# Side-chain changes in a nanobody designed against an Actinoplanes ester cyclase

The target was an ester cyclase from Actinoplanes.

Target sequence: MSIEAFTQLFDEVFTKGDLDAADRLVAAEIVDHQFAPDGSPGRVLTREQFKQFVRMLRAGLPDLRYSVEDATQDGDKVWIRVRARGTDTGTGQFGHPPTGRPVSIDVIDVARFVDGRMVEHWGVPDRFSVLQQVGHHA

Starting nanobody, numbered sequentially: QVQLVESGGGLVQAEGSLRLSCLVSGDVFFMAAAGWYRQAPGKQREFVARIGMFGGIFYADSVRGRFTISKDNSKKTLYLQMGSLQPEDTAVYYCRLDLEEPYWGQGTQVTVSS

Predicted structure:
């Protein structure tokens, strides 16, 4: 039920780039904690800001794709492990001109759903690994 | 829609320091890669420093070790701390924000006297 909705979000919106699918899968506003990793309150995003974030990710990795590796639901929250893959050939979103190198990382995502729409999100992408893979080290 | 306003430029003697700020309008700064570019008179605009969306930081070789880029999402502000300034650092400095397309500020003049 909500696992299917979260899976569709990764398949249709992120992987296929069908941003109109977000109109049925994402609430008009969501609270997104991925953009507040210091423990501050989650950031309120409009659906249009969410779509812009997806466009930005896909502009950096034009062949961006996700595979769902595992998922479980506890109450109104879905816990999902996905693998994000792509090639750094786009905008150079990782800090400098694109490297042409492949990226493959785990992402742990949690989302709360109401009436089949995501209303709240936590995300933990493996940021260190992506930076190593594209050649960015401390 | 998205506007970038640089400040903090000015005249400084060689070996001096300046801190540039770039204030970003709109609620998109937190998700974006952002950086600084500069253009000296008669020259092409060149890369100075950039922070990627996952926090990777890159500097042009000519400024590495002298400049420090940072950002503050709560203030929607990108910074460039410039130290050990030399006359060749004289340029208009531009803030750039990268979403699905680039956005540029108007620039701020930095002049380093010898």
């Amino acid at each position: 039920m909500s696992i299917e909705a979260f899976t569709q979000l990764f398949d249709e919106v992120f992987t296929k780039g069908d941003l109109d699918a977000a109109d049925r899968l994402v609430a008009a506003e969501i609270v997104d904690h991925q953009f507040a990793p210091d423990g501050s309150p989650g950031r309120v995003l409009t659906r249009e800001q969410f779509k812009q974030f997806v466009r930005m990710l896909r502009a950096g990795l034009p062949d961006l794709r996700y595979s769902v590796e595992d998922a479980t639901q506890d109450g109104d929250k879905v816990w999902i492990r996905v693998r994000a893959r792509g090639t750094d050939t786009g905008t150079g979103q990782f800090g400098h001109p694109p490297t042409g190198r492949p990226v493959s990382i785990d992402v742990i995502d949690v989302a709360r759903f109401v009436d089949g729409r995501m209303v709240e999100h936590w995300g933990v992408p493996d940021r260190f690994s992506v930076l190593q893979q594209v050649g960015h080290h401390a | 829609q998205v506007q970038l306003v640089e400040s903090g430029g000015g005249l400084v003697q060689a070996e001096g320091s300046l801190r540039l700020s770039c204030l970003v309008s709109g609620d998109v700064f937190f998700m974006a890669a952002a950086g600084w570019y500069r253009q000296a008179p008669g020259k092409q605009r060149e890369f100075v420093a950039r922070i990627g969306m996952f926090g990777g930081i890159f500097y042009a070789d000519s400024v590495r070790g002298r400049f420090t880029i940072s950002k503050d999402n709560s203030k929607k502000t990108l910074y460039l701390q410039m130290g050990s300034l030399q006359p060749e650092d004289t340029a208009v400095y531009y803030c750039r924000l990268d979403l699905e397309e680039p956005y540029w500020g108007q620039g701020t003049q930095v002049t380093v006297s010898s």

All structures and binding effects described here were computed, and none was measured.

## 1. D27N, F30Y, A33E and F54L

Together, D27N, F30Y, A33E and F54L were predicted to impair binding severely, so the starting design remained the template. N27 lost the salt bridge to target R43, and L54 no longer reached target V130. New hydrogen bonds, including Y30 to target D32 and E33 to the target G95 backbone, apparently did not compensate. No single change could be blamed.

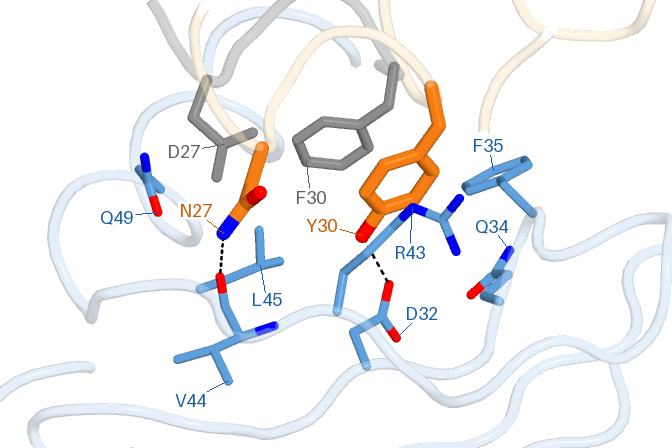
F30Y and D27N near target D32, F35 and R43, with old side chains gray, new ones orange and target residues blue. Dashes in these pictures mark polar contacts in a single prediction; a bond that most other predictions lack is treated as absent in the text.

## 2. F58Y

What F58Y did to predicted binding was leave it about as it was, and the template was kept. This CDR2 ring still lay against target H136 while exchanging target H96 for G95, suggesting that the added hydroxyl offered little.

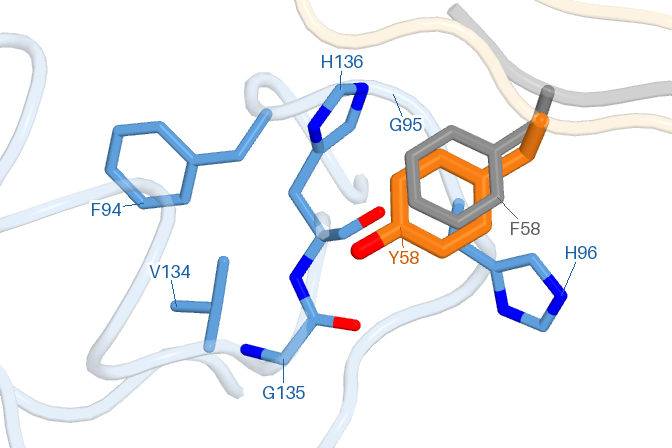
F58Y beside target G95, H96 and H136.

## 3. A32N and F58E

As far as modelled binding went, A32N with F58E was detrimental. N32 gained contact with target M56, but E58 only grazed target H96 and H136, and binder M31 lost its packing against target F53 and M56. Reduced nonpolar contact in either loop may have been responsible.

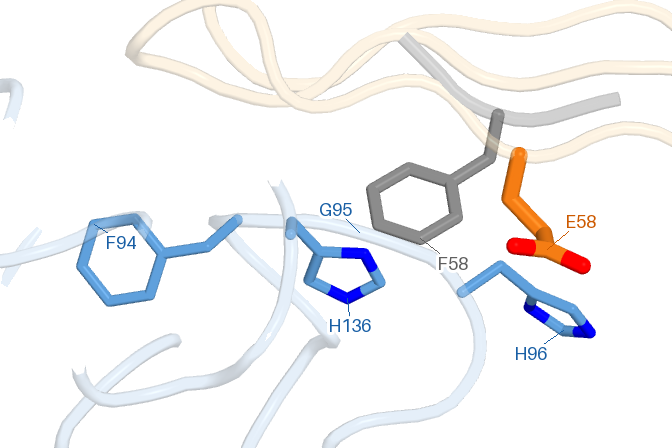
F58E beside target H96 and H136.

## 4. R50I

Where R50I was made, computed affinity was roughly preserved, and the change was not adopted. The CDR2 arginine had hydrogen-bonded to the target backbone at T91 and G92. Isoleucine cannot do so, but its packing against target G95 and H96, with new contacts elsewhere, may have offset the loss.

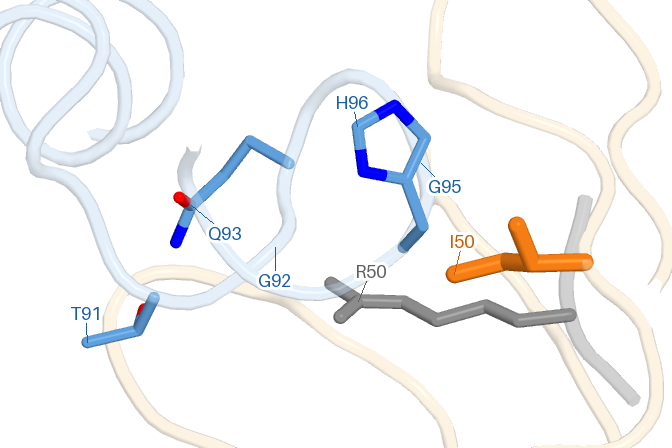
R50I beside target T91, G92, G95 and H96.

## 5. G52H

G52H was predicted to impair binding. Where the CDR2 glycine had scarcely met the target, histidine lay against target Q93 and F94 and bonded to the Q93 backbone. However, neighbouring binder M53 lost its own packing and backbone hydrogen bond with Q93, so the added bulk probably displaced a better interaction.

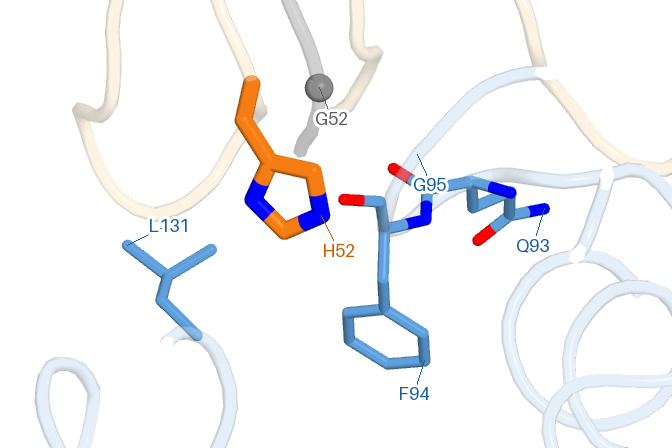
G52H beside target Q93, F94 and G95.

## 6. D27W, G52L, G56D and E100L

The computed effect of D27W, G52L, G56D and E100L was to weaken binding greatly. The salt bridges from D27 to target R43 and from E100 to target R55 disappeared, and the hydrophobic replacements found almost nothing to touch. L52 met target F94 and G95, while D56 made only glancing contacts. The lost charge pairs were a plausible but unisolated cause.

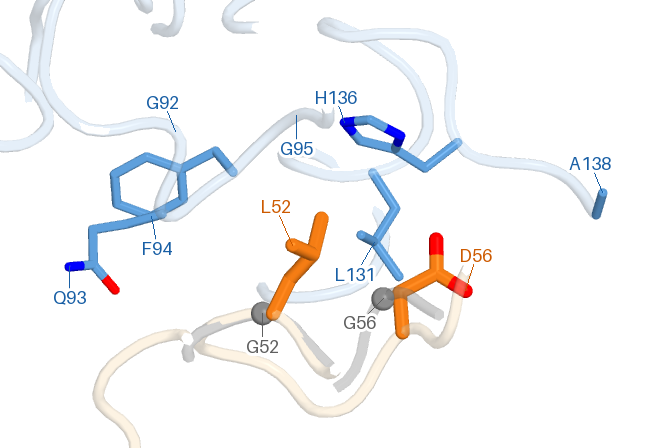
G52L and G56D near target F94, G95, L131 and H136.

## 7. V28T and R50L

For predicted binding, V28T with R50L was essentially neutral, and neither was retained. T28 settled against target Q52. Like isoleucine before it, L50 traded hydrogen bonds for packing against target G95 and H96, again suggesting that the arginine was dispensable.

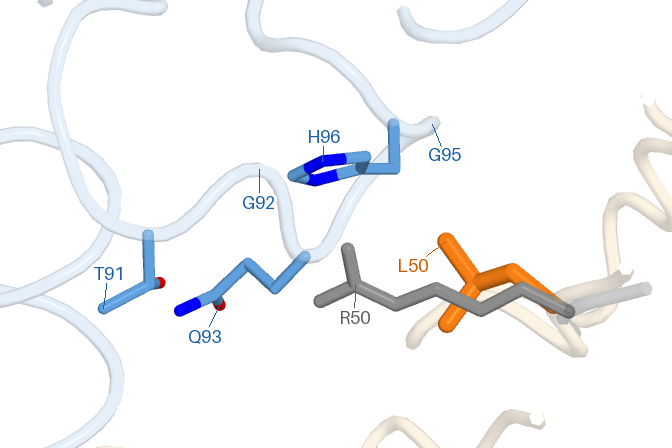
R50L beside target T91, G92, G95 and H96.

## 8. G52K and F54W

Where G52K and F54W were made, expected affinity slipped. W54 kept the phenylalanine's partners, target F94, R127 and V130, and K52 bonded to the target F94 backbone. Binder M53 lost its hold on target Q93, as it had with G52H, which pointed tentatively to crowding at position 52.

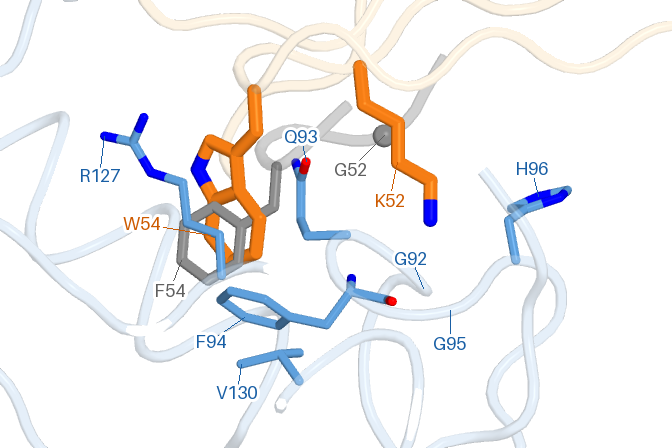
F54W and G52K near target Q93, F94, R127 and V130.

## 9. R50Q

R50Q was predicted to improve binding, and this variant became the template. Glutamine gave up the hydrogen bond to target T91 but bonded to the target backbone at G92, G95 and H96. A shorter, neutral amide that both donates and accepts hydrogen bonds seemed to suit this loop better than arginine or the aliphatic residues.

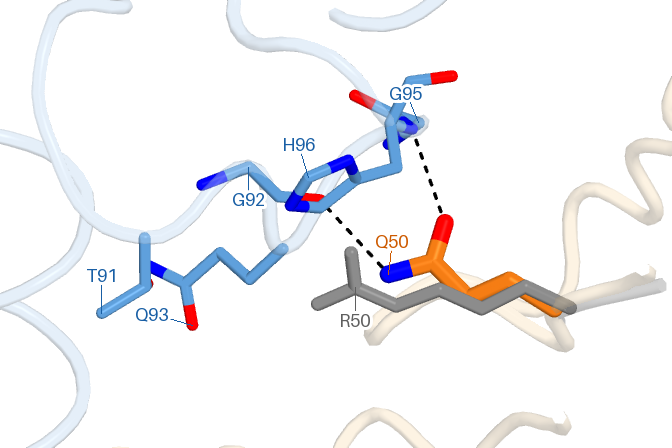
R50Q beside target T91, G92, G95 and H96.

## 10. V28N, F30N, M31I and M53Y

What V28N, F30N, M31I and M53Y did to modelled binding was weaken it sharply. N28 gained contact with target Q52, but N30 lost target F35 and L45. I31 reached target F35 at the expense of Q49, Q52 and M56, and Y53 lacked the backbone hydrogen bond to target Q93. The combination probably fitted the target's hydrophobic patch less well.

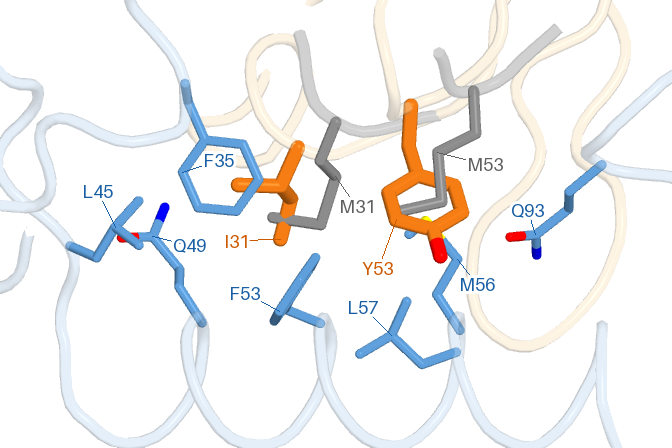
M53Y and M31I near target F35, F53, M56 and Q93.

## 11. G55D and F58V

As far as computed binding went, G55D with F58V was beneficial, and both were carried forward. Position 55 had no persistent target contact before or after, and V58 only brushed target F94, G95 and H136, against which phenylalanine had packed. The contacts did not explain the gain.

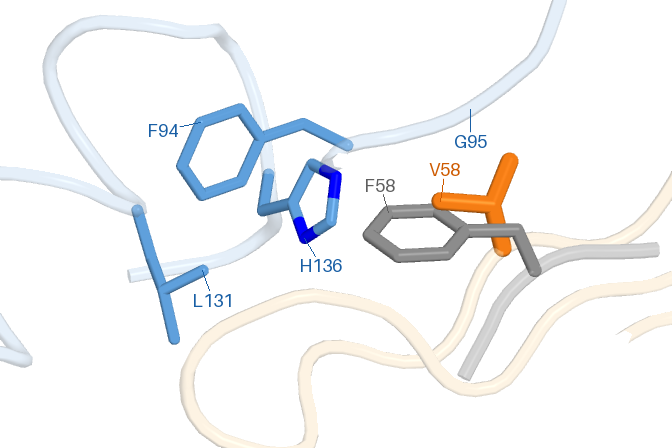
F58V near target F94, G95 and H136.

## 12. A33E, G56D, D98L and P102T

With A33E, G56D, D98L and P102T, predicted affinity climbed, and all four entered the template. The original residues had made marginal contact at most. In a shifted pose, E33 and D56 both formed salt bridges with target R127, and E33 hydrogen-bonded to target Q93. L98 rested against target T91 and Q93, T102 grazed T91, and binder D27 lost its bonds to target R43 and Q49.

Charge pairing around R127 plausibly contributed. A33E and G56D had appeared separately in variants 1 and 6 without forming these bridges, so their value probably depended on the surrounding sequence and pose.

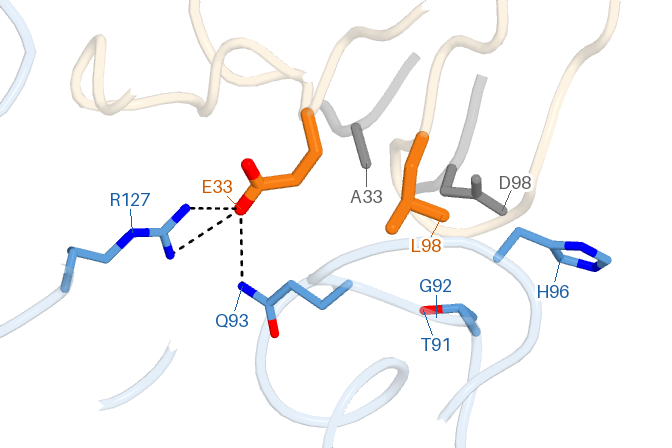
D98L and A33E near target T91, Q93 and R127.

## 13. F30Y and E100S

F30Y with E100S was expected to impair binding. Y30 kept the ring's contacts with target F35, R43 and L45, whereas S100 in CDR3 lost the salt bridge to target R55 and the contact with target Q52. The serine was thus the likelier cause.

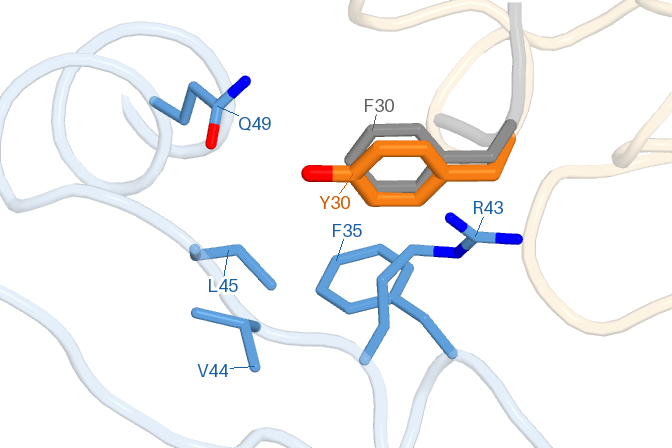
F30Y beside target F35, R43 and L45.

## 14. V58S

The modelled effect of V58S was to weaken binding. In the template's shifted pose, valine packed against target L131 and H136, whereas serine only skimmed L131 and H137. Binder F47 and D61 also lost their respective contacts with target H136 and H137. A nonpolar side chain here probably helped seat the target's C-terminal region.

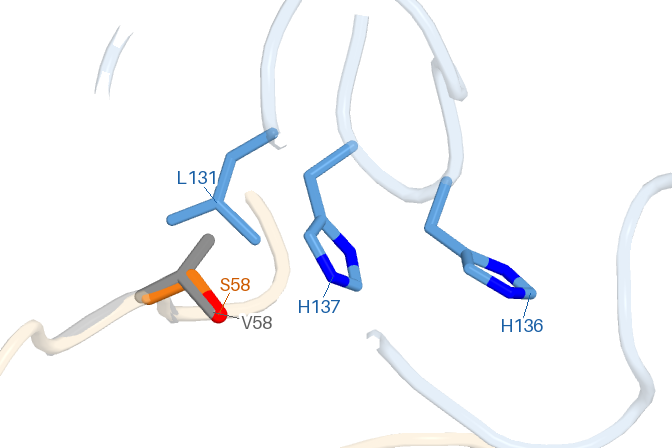
V58S near target L131, H136 and H137.

## 15. E100S

For predicted binding, E100S alone was detrimental. Serine still touched target R55 but could not pair with its charge, and binder M31 and L99 both lost contact with target M56. This change was therefore enough to cause a decline like that of variant 13.

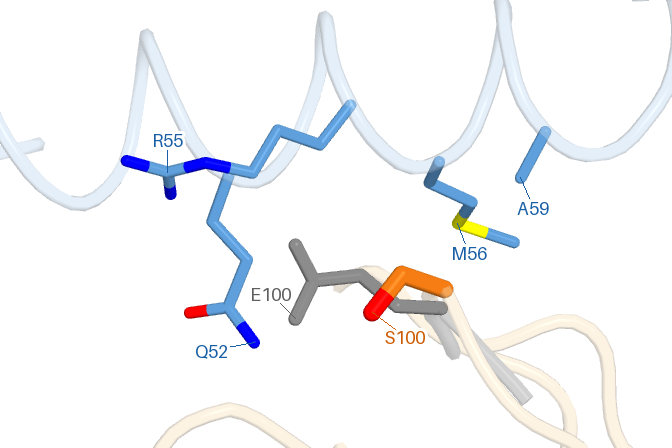
E100S near target Q52, R55 and M56.

## 16. D56R

Where D56R was made, computed affinity fell steeply. The salt bridge to target R127 vanished, and arginine lay instead against target L131 and H136. Binder E33 lost its hydrogen bond to target Q93, although binder D27 regained its bridge to target R43. Reversing the charge beside R127 probably turned attraction into repulsion.

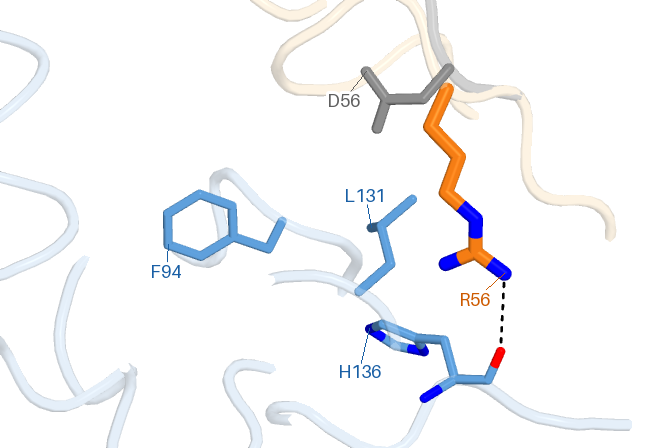
D56R near target F94, L131 and H136, with the old binder superposed on the new pose.

## The best design and what the predictions favored

Variant 12 was best overall and was predicted to bind far better than the starting design, with a confidently modelled interface. It carried A33E, R50Q, G55D, G56D, F58V, D98L and P102T.

Final sequence: QVQLVESGGGLVQAEGSLRLSCLVSGDVFFMAEAGWYRQAPGKQREFVAQIGMFDDIVYADSVRGRFTISKDNSKKTLYLQMGSLQPEDTAVYYCRLLLEETYWGQGTQVTVSS

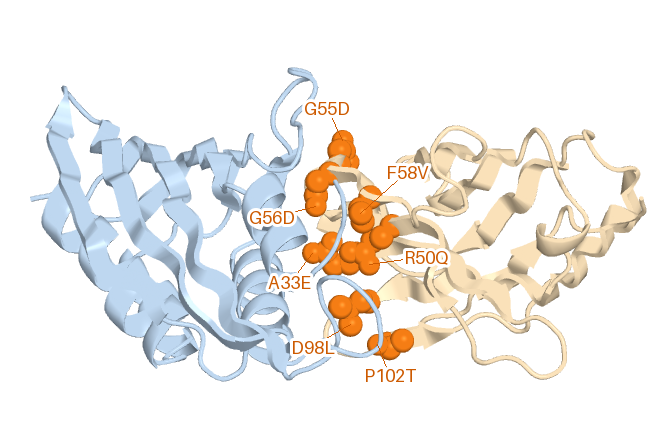
The whole final complex, with the target pale blue, the binder pale orange and side chains that differ from the start as orange spheres.

The predictions favored acidic binder residues facing target arginines: E33 and D56 at R127, and E100 at R55. Single changes supported this for positions 56 and 100. They also favored hydrophobic cover, from binder F30, M31, M53, F54 and L99, over the patch formed by target F35, L45, F53 and M56, although these positions were never varied alone. Glutamine was the best residue tried at binder position 50, facing the backbone of the target's T91 to H96 loop, and a small nonpolar residue sufficed at position 58, beside target L131 and H136.

The predictions disfavored a positive charge at binder position 56, loss of the acid at 100 and serine at 58. Bulk at position 52 also appeared best avoided, since every variant that replaced this glycine fared worse.